# Reading a minibinder interface one change at a time

The target is an Impact N-terminal domain-containing protein from the Terrabacteria group, and the sequence here may be just one domain of it. The site is a mixed surface. An exposed strand, Leu68 to Ser72, runs through it, with Tyr59 and Tyr61 on neighbouring strand positions. Helices contribute Pro37, Glu38, Met83, Leu86 and Arg90, and loops supply Thr36, Glu65, Gly66 and Asn67. So a binder meets greasy patches, aromatic rings and charges of both signs.

Target sequence: MTAEEKDYFIPFEAYAEDSFVEKRSKFIGRLWRVETPEEATAKIKEMRETYWDATHNCYAYILREGNLMRYSDDGEPQGTAGMPMLDVLRHEGLVNVCCVVTRYFGGILLGTGGLVRAYTKGAQIAVAAAGIQQMSRFSTLLIACPYNLLGVVQQVLPAHDCTIEDTDYGADVTLTVIQPVGGLDALNAALADATAGTVYAEEMEVAFRGRRIR

The binder is a 91-residue minibinder. Its third helix and third strand supply most of its contacts, with help from strand 4 and nearby loops.

Starting binder sequence: DYSYTLSVDGESYELDDEETVPYFDAAANAEDVDELTDEQKEAVVAILMQHGNLSEAEARNLLRAFSPDGDGDFMIRPDGSMRHIRLRRRR

Predicted structure:
């Protein structure tokens, strides 16, 4: 299975945020689903321009294409913000994700260890707020059958992890069915057995589809 | 006035000659990689590939995300491995 065919994990929500206070500093964790460096950079720029009055706008992002990772401490002591945030994203196995943690300094120093913990938490609560979805490959199938065989066909589908996405009623019935990649041959054997060889599924495309897992 | 340092997995390369710096300056000043000419893009990509031992795809991704001032370090994982890459601007 090639890297392009393997399942991958991305944020469930397109955007999420959460915040907390530690030693009078406010930390706001924000997470976006992004696909390109341009999208990630645009979000970071927007945060730095919008929250110009924040003490820091630290970030980390990971992109699936090219396996690109980038981070910034944005004026925090080196190694105390961006890398802790990146480590959170990497531990979750996420790609196509951009995280910004904005800090308003409250006058009480956290120390190096305290900063690492705070930025880790900022990323963690942002990820929790966004949720995680698993992207897996699915086939879109067409099944054409006579009206008198529709019930039989529908009875076969659940055993093969099929979901009916659309039904078209014409001269015969045409079902649009979604199935995880790899089950087509078994489905067609079952359809042939159940319909005396008159019905089969035809694969029209393969595409990634998401399922929320957290 | 400016020079650039490229570090790849702990090995540093100074990018400070008169023919190299203008291309990185152009990249640093662009809002978006599409503002660069084809000559500028290919020059930066070639330099990154040569000195960083980067694939063409890795070099192009680094160029698209180029941000030399105050931004964080870049990490690129060819073939699933981790590489630590830093591109920094110096006065």
């Amino acid at each position: 299975m090639t890297a392009e065919e393997k399942d991958y994990f991305i944020p469930f929500e397109a955007y999420a945020e959460d915040s907390f206070v530690e030693k009078r500093s406010k930390f706001i964790g924000r997470l976006w689903r992004v696909e390109t460096p341009e999208e990630a950079t645009a979000k970071i720029k927007e945060m730095r321009e919008t929250y110009w009055d924040a003490t820091h706008n630290c970030y980390a992002y990971i992109l699936r294409e090219g396996n690109l990772m980038r981070y910034s401490d944005d004026g925090e002591p080196q190694g105390t913000a961006g890398m802790p945030m990146l480590d959170v994203l990497r531990h979750e196995g996420l790609v196509n994700v951009c995280c910004v943690v904005t800090r308003y300094f409250g006058g009480i120093l956290l120390g190096t260890g305290g900063l690492v913990r705070a930025y880790t938490k900022g990323a963690q609560i942002a990820v929790a707020a966004a949720g995680i979805q698993q992207m897996s490959r699915f086939s879109t199938l067409l099944i054409a059958c006579p009206y008198n065989l529709l019930g039989v066909v529908q009875q076969v589908l659940p055993a093969h992890d099929c979901t009916i996405e659309d039904t078209d009623y014409g001269a015969d019935v045409t079902l649009t069915v979604i199935q995880p990649v790899g089950g087509l041959d078994a489905l067609n054997a079952a359809l042939a057995d159940a319909t005396a060889g008159t019905v089969y599924a035809e694969e029209m495309e393969v595409a990634f589809r998401g399922r929320r897992i957290r | 006035d400016y020079s650039y340092t490229l570090s790849v997995d702990g090995e540093s390369y100074e990018l400070d000659d008169e023919e190299t710096v203008p291309y990185f300056d152009a990249a640093a000043n662009a809002e978006d990689v599409d503002e660069l000419t084809d000559e500028q893009k290919e020059a930066v990509v070639a330099i990154l590939m040569q000195h960083g031992n980067l694939s063409e795809a890795e070099a192009r991704n680094l160029l698209r995300a180029f941000s030399p001032d105050g931004d964080g370090d870049f990490m690129i994982r060819p073939d699933g491995s981790m590489r630590h890459i830093r591109l920094r601007r110096r006065r």

Structures and binding effects here are all computed, not measured, and may be mistaken. Each candidate is built from the reference, meaning the best design so far, and replaces it only if its predicted binding is stronger.

## Ile76Arg

Does Ile76Arg bring about stronger binding than the reference? No, predicted binding weakens, and the reference stays. Ile76 sits on the binder's third strand, against the target's Leu68. With arginine there, the model no longer settles on a reliable placement, so there are no new contacts to read. A likely reason is that a charged side chain is a poor swap for a greasy one beside leucine, at least in this setting.

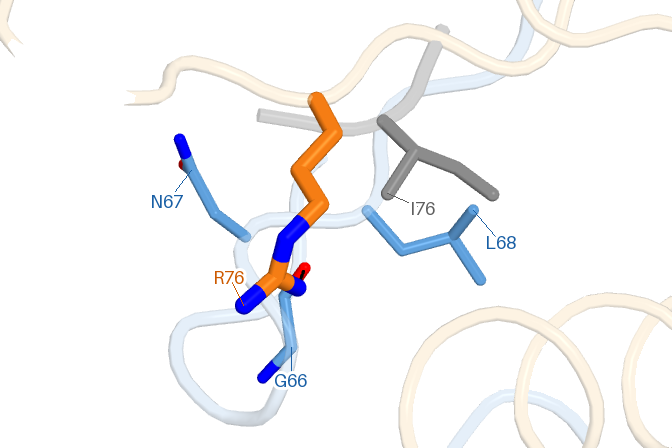
Close-up of Ile76Arg near the target's Gly66, Asn67 and Leu68, with the old side chain in gray, the new one in orange and target residues in blue. Each close-up shows one of several predicted models, with close polar atoms joined by dashes; some don't hold up in repeat predictions, and the text doesn't count them.

## Ala65Leu

Where does the Ala65Leu variant stand relative to the reference in binding the target? Behind it, by prediction, so the change is dropped. Ala65 lies in the loop after helix 3, where its backbone hydrogen-bonds to the target's Arg70. The leucine version gives no dependable pose, and that bond can't be confirmed. Perhaps the bulkier side chain lacks room in a spot that suits a small one.

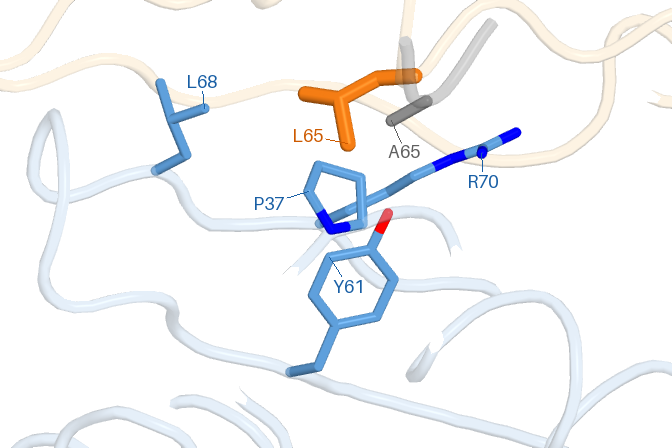
Close-up of Ala65Leu, with the target's Pro37, Tyr61, Leu68 and Arg70.

## Ala65Thr, Gly72Glu and Arg77Gln

In short, what is the expected effect of combining Ala65Thr, Gly72Glu and Arg77Gln? It is expected to diminish binding, and the reference is kept. In the reference, Ala65 makes its backbone bond to Arg70, Gly72 brushes Tyr71, and Arg77 lies along Met69 while sitting uncomfortably near another positive charge, the target's Arg90. Gln77 would remove that clash of charges, yet the trio yields no trustworthy interface. Threonine is again larger than alanine, but three changes arrive together and the blame can't be divided.

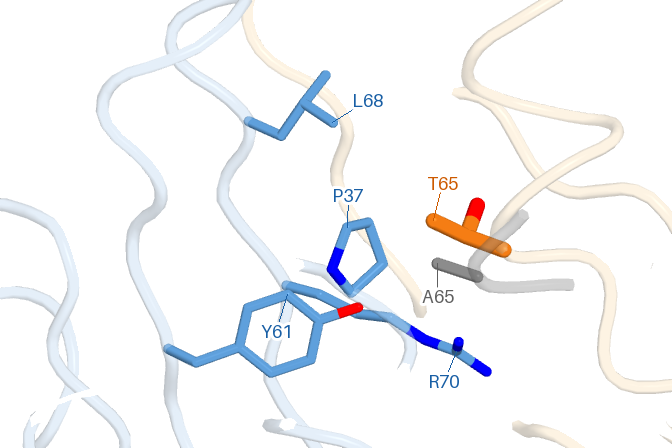
Close-up of Ala65Thr, with the target's Pro37, Tyr61, Leu68 and Arg70.

## Met75Ile

Does Met75Ile improve complementarity with the target? No, predicted binding is unchanged, and the reference stays. Met75, on strand 3, rests against the target's Tyr71. Ile75 keeps that contact, adds one to Met69, and forms a backbone-to-backbone hydrogen bond with Met69. The likely reason for the tie is that one greasy side chain replaces another; the extra contacts bring no predicted gain.

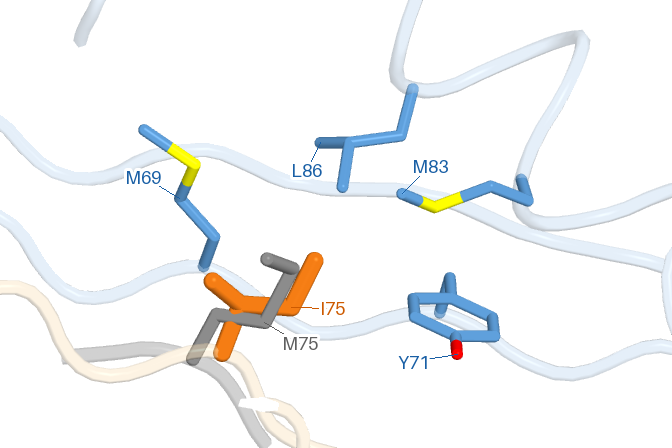
Close-up of Met75Ile, with the target's Met69, Tyr71, Met83 and Leu86.

## Met75Leu

If we are deciding which designs to keep, should the Met75Leu variant bind worse than the reference? No, about the same, according to the model, so nothing is carried forward. Leu75 loses the packing on Tyr71 and only grazes Asn67, Leu68 and Met69. Elsewhere, the side chain of the binder's Asn61 picks up a hydrogen bond to the backbone of Gly66. That gain may offset the looser fit, though the contacts alone can't prove it.

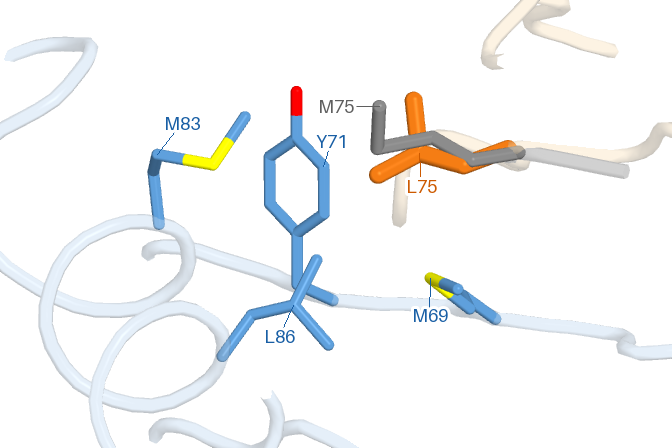
Close-up of Met75Leu, with the target's Met69, Tyr71, Met83 and Leu86.

## Asn61Gly, Ile76Gln and Arg86Lys

Would a variant with Asn61Gly, Ile76Gln and Arg86Lys be a stronger or a weaker candidate? Weaker, the prediction suggests, and the reference holds. Asn61, on helix 3, lightly touches Glu65, Gly66 and Leu68; Ile76 covers Leu68; Arg86, on strand 4, skims the target's Gln78. The combined variant has no pose worth interpreting. Placing polar glutamine where isoleucine met leucine may contribute, but no single change can be held responsible.

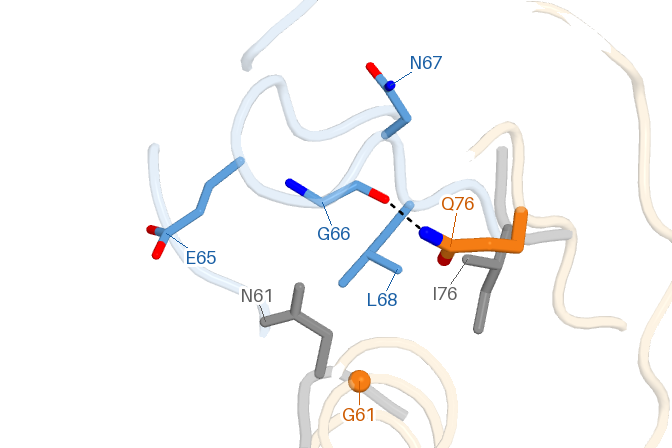
Close-up of Asn61Gly and Ile76Gln, with the target's Glu65, Gly66, Asn67 and Leu68.

## Arg64Ala

Does Arg64Ala give stronger binding than the reference? No, binding is predicted to weaken, and the arginine remains. Arg64, on helix 3, does two jobs: it lies against the target's Pro37 and forms a salt bridge with Glu38. Alanine is too short and has no charge, so it can't pair with Glu38. That is the probable cause, although the variant's own pose is too uncertain to show it.

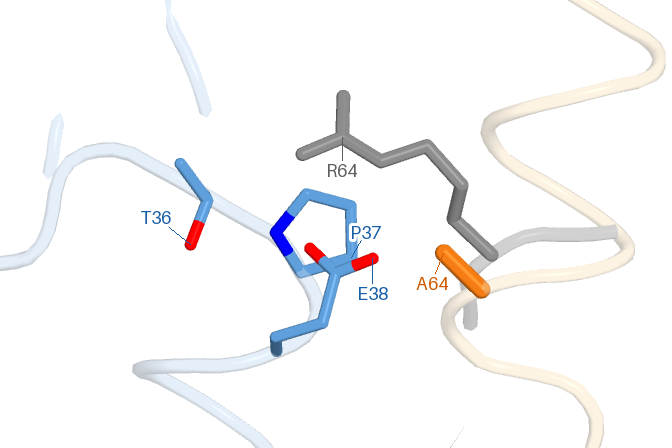
Close-up of Arg64Ala, with the target's Thr36, Pro37 and Glu38.

## Met75Asp

And where does Met75Asp stand relative to the reference? Behind it, the model says, so methionine stays. Position 75 tolerates isoleucine and leucine without predicted loss, but aspartate is another matter. It puts a negative charge where a greasy side chain had rested on Tyr71, and the modelled complex becomes unreliable. The charge is the likeliest culprit, since both uncharged, greasy replacements hold level.

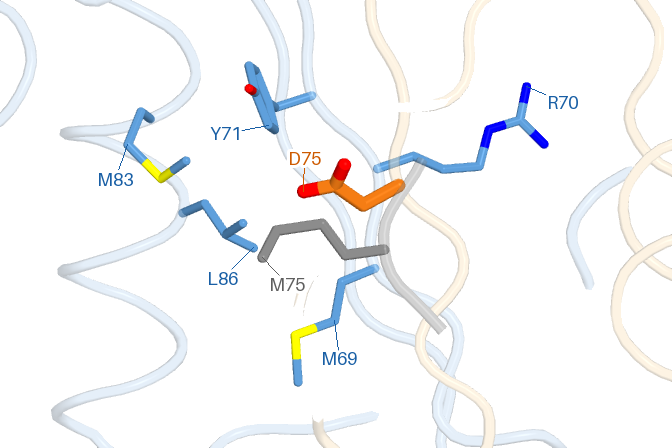
Close-up of Met75Asp, with the target's Met69, Arg70, Tyr71, Met83 and Leu86.

## Phe74Ile

What is the expected effect of Phe74Ile on binding? Expected to diminish it, so the reference keeps its phenylalanine. Phe74, on strand 3, lies over the target's Arg70. Isoleucine is smaller and has no aromatic ring to set against the arginine, which may be why this version loses a well-defined pose. The inference applies to this reference, where Arg70 is the ring's partner.

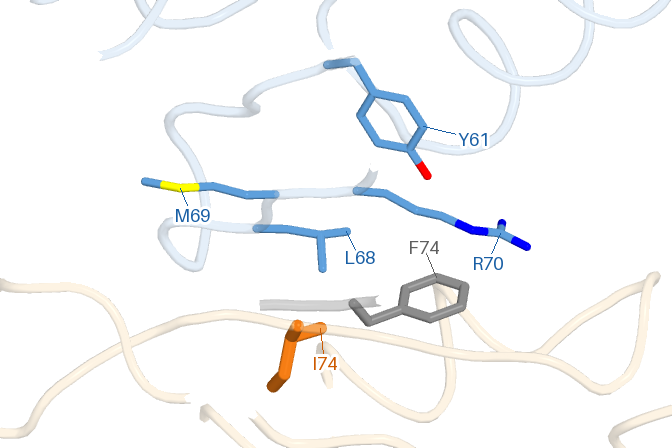
Close-up of Phe74Ile, with the target's Tyr61, Leu68, Met69 and Arg70.

## Asp73Gly

Does Asp73Gly improve the fit to the target? No, predicted binding worsens, and aspartate is retained. Asp73, also on strand 3, only lightly touches Met69, Arg70 and Tyr71. Even so, removing its side chain leaves the model without a convincing arrangement. Glycine has nothing to offer those neighbours, which is a plausible but partial explanation for a residue with such slight contacts.

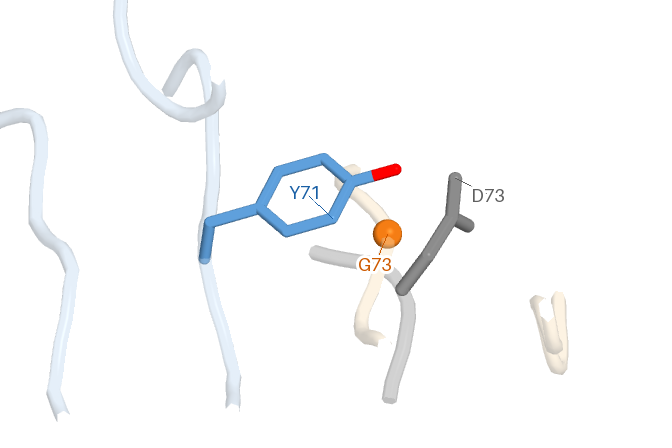
Close-up of Asp73Gly, with the target's Tyr71.

## Arg64Asn

Should the Arg64Asn variant bind the target worse than the reference? Yes, worse, by prediction, and arginine stays again. Asparagine is polar but uncharged and shorter than arginine, so it can't replace the salt bridge to Glu38. No reliable pose emerges here either. Together with the alanine result, this suggests that polarity alone isn't enough at position 64 and that the positive charge matters.

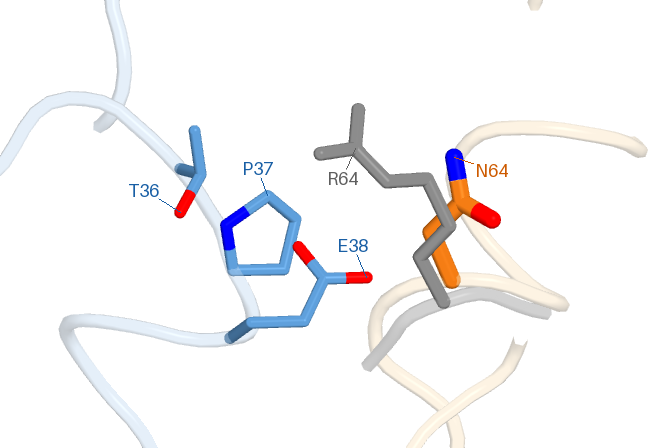
Close-up of Arg64Asn, with the target's Thr36, Pro37 and Glu38.

## Asp73Tyr, Ile76Arg and Met82Glu

Would a variant carrying Asp73Tyr, Ile76Arg and Met82Glu be a stronger or a weaker candidate? Stronger, it seems, and by a large predicted margin; all three changes enter the new reference. Tyr73 now lies on Arg70, which Asp73 had merely grazed. Arg76 gives up Leu68 for Asn67, with packing and a backbone-to-backbone hydrogen bond, though it sits near the like-charged Arg90. On strand 4, Met82 had rested on Arg90, and Glu82 forms a salt bridge with it instead.

Elsewhere, the side chains of Asn61 and Asp71 gain hydrogen bonds, to the backbone of Gly66 and to Ser72. Opposite charges at Glu82 and Arg90 probably help, but the three changes aren't separated. Ile76Arg alone was predicted to hurt, so its value appears to depend on its company.

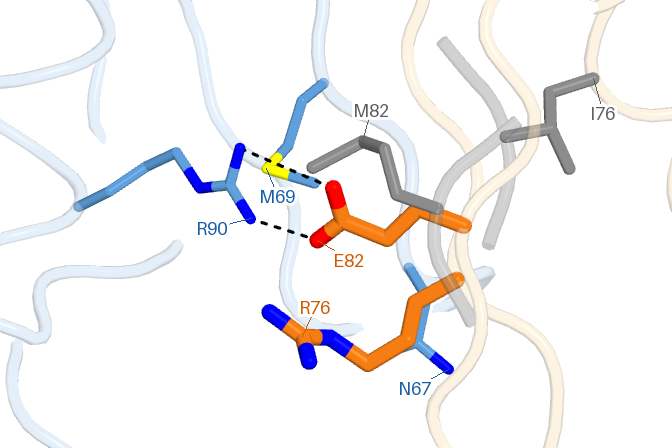
Close-up of Ile76Arg and Met82Glu, with the old binder laid onto the new pose and the target's Asn67, Met69 and Arg90 shown.

## Glu14Tyr

Does Glu14Tyr bring stronger binding than the new reference? No, the model predicts weaker binding, and Glu14 stays. This residue is on strand 2, with no steady contact to the target before or after the change. The contacts therefore don't explain the result.

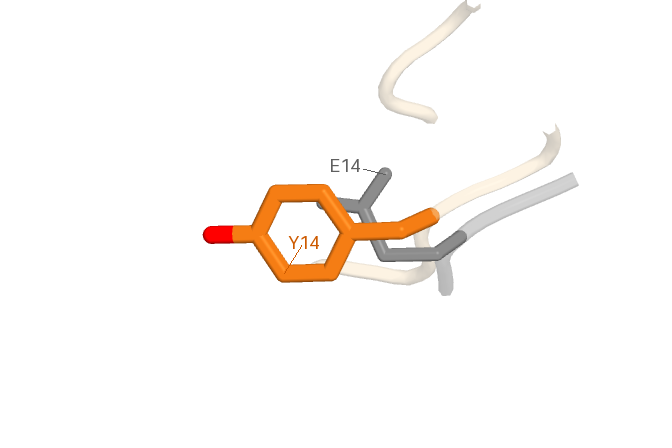
Close-up of Glu14Tyr, where no target residue is close enough to be drawn.

## Asn61Thr

Where does Asn61Thr stand relative to the reference? Ahead of it, by prediction, so threonine is carried forward. Asn61 had used its side chain to hydrogen-bond to the backbone of Gly66. Thr61 gives that up and packs on Leu68 instead. Threonine is the less polar of the two, which may suit a leucine neighbour better.

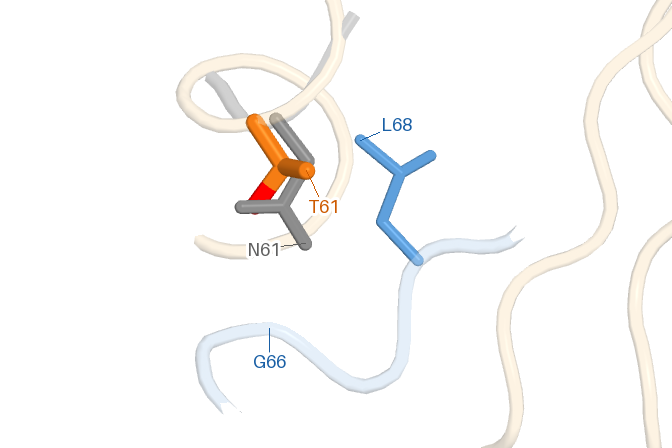
Close-up of Asn61Thr, with the target's Gly66 and Leu68.

## Leu62Ile

What should Leu62Ile do to binding? It is expected to diminish it, and strongly, so Leu62 remains. The residue sits on helix 3 without steady target contact, and isoleucine makes none either. The differences appear nearby: Ala65 gains a backbone hydrogen bond to Arg70, while Ser67 loses a hydrogen bond and Asp69 a salt bridge to that same arginine. Losing the charge pair may matter, but why so mild a swap would cause it is unclear.

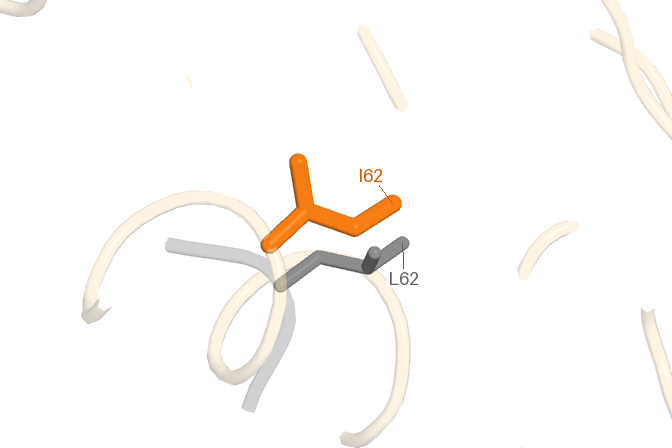
Close-up of Leu62Ile, where no target residue is close enough to be drawn.

## Phe74Ile, on the current reference

Does Phe74Ile improve complementarity this time? Yes, predicted binding improves, and isoleucine joins the reference. The surroundings have changed: Phe74 now packs on Met69, Tyr71, Met83 and Leu86, not on Arg70. Ile74 keeps Met69 and Tyr71, along with the backbone-to-backbone bond to Met69, but lets go of Met83 and Leu86.

Around it, Ala65 packs on Pro37, and Asp71 gains packing and a hydrogen bond to Tyr59. In exchange, Glu31 loses its salt bridge with Lys45, Ser67 its hydrogen bond to Arg70, and Asp71 its bond to the backbone of the target's Asp73. Isoleucine is still greasy enough for its remaining neighbours, and the new contacts nearby may tip the balance.

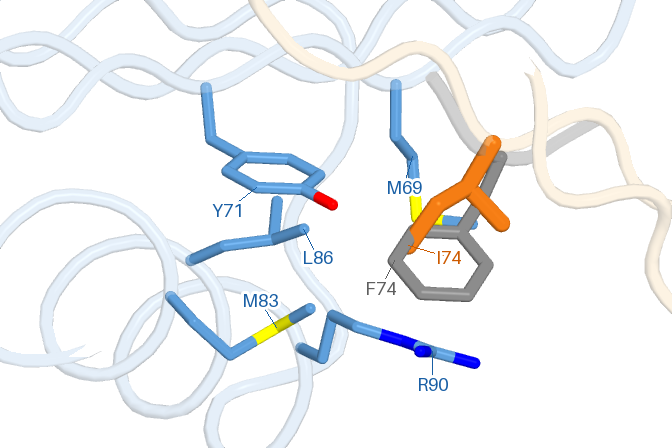
Close-up of Phe74Ile, with the target's Met69, Tyr71, Met83, Leu86 and Arg90.

## Phe66Met, Asp69Glu and Asp71Ala

Should the variant with Phe66Met, Asp69Glu and Asp71Ala bind worse than the reference? Yes, far worse, by prediction, so none of the three is kept. All sit in the loop between helix 3 and strand 3. Phe66 has no steady target contact, and neither does Met66. Glu69 swaps Asp69's salt bridge with Arg70 for one with Arg48. Ala71 packs on Arg70 but loses Asp71's contacts with Tyr59 and Ser72, hydrogen bonds included.

Glu31, Ala65 and Ser67 gain polar contacts, while Ala65 loses Pro37 and Gly72 its backbone bond to Arg70. Alanine's lack of a polar side chain probably hurts, but the changes came as a set.

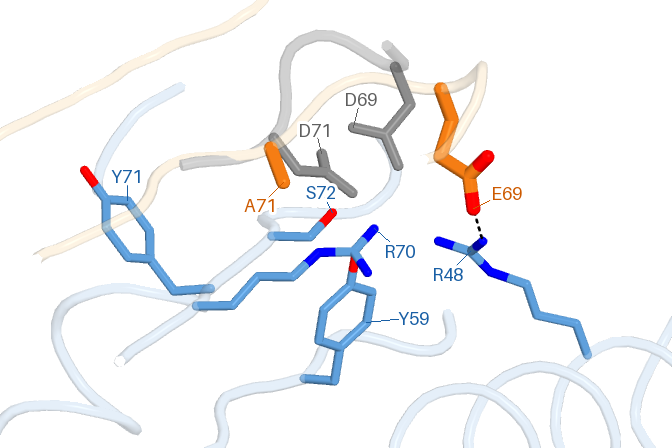
Close-up of Asp71Ala and Asp69Glu, with the target's Arg48, Tyr59, Arg70, Tyr71 and Ser72.

## The best design

The best design carries Asn61Thr, Asp73Tyr, Phe74Ile, Ile76Arg and Met82Glu, and is predicted to bind far better than the starting one.

Final binder sequence: DYSYTLSVDGESYELDDEETVPYFDAAANAEDVDELTDEQKEAVVAILMQHGNLSEAEARTLLRAFSPDGDGYIMRRPDGSERHIRLRRRR

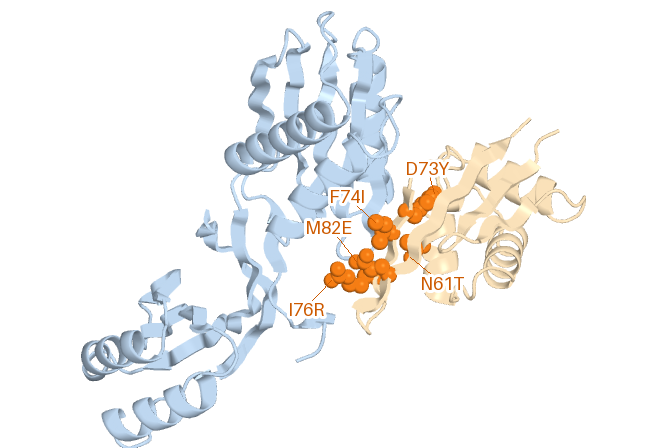
The whole final complex, with the target in pale blue, the binder in pale orange and the side chains that differ from the start as orange spheres.

## What this target wants from a binder

The predictions favor a positive charge at position 64, facing Glu38 beside Pro37; neither alanine nor asparagine substitutes for arginine. They also favor acids near the target's arginines: Glu82 by Arg90 and Asp69 by Arg70, though both were altered only alongside other changes. Asp71, which reaches Tyr59 and Ser72, looks worth keeping on similarly shared evidence.

Along strand 3, greasy side chains suit position 75, where aspartate fares badly. Position 74 depends on context: phenylalanine is preferred over Arg70, isoleucine once the neighbours are Met69 and Tyr71. Tyrosine at 73 and arginine at 76 look good together with Glu82, but arginine at 76 fails alone in the starting design. At 61, threonine against Leu68 edges out asparagine.

What to avoid, as far as the models show, is bulk at position 65, where leucine fails alone and threonine fails in company. Caution also applies away from the contacts, since changes at Leu62 and Glu14 are predicted to cost binding without touching the target.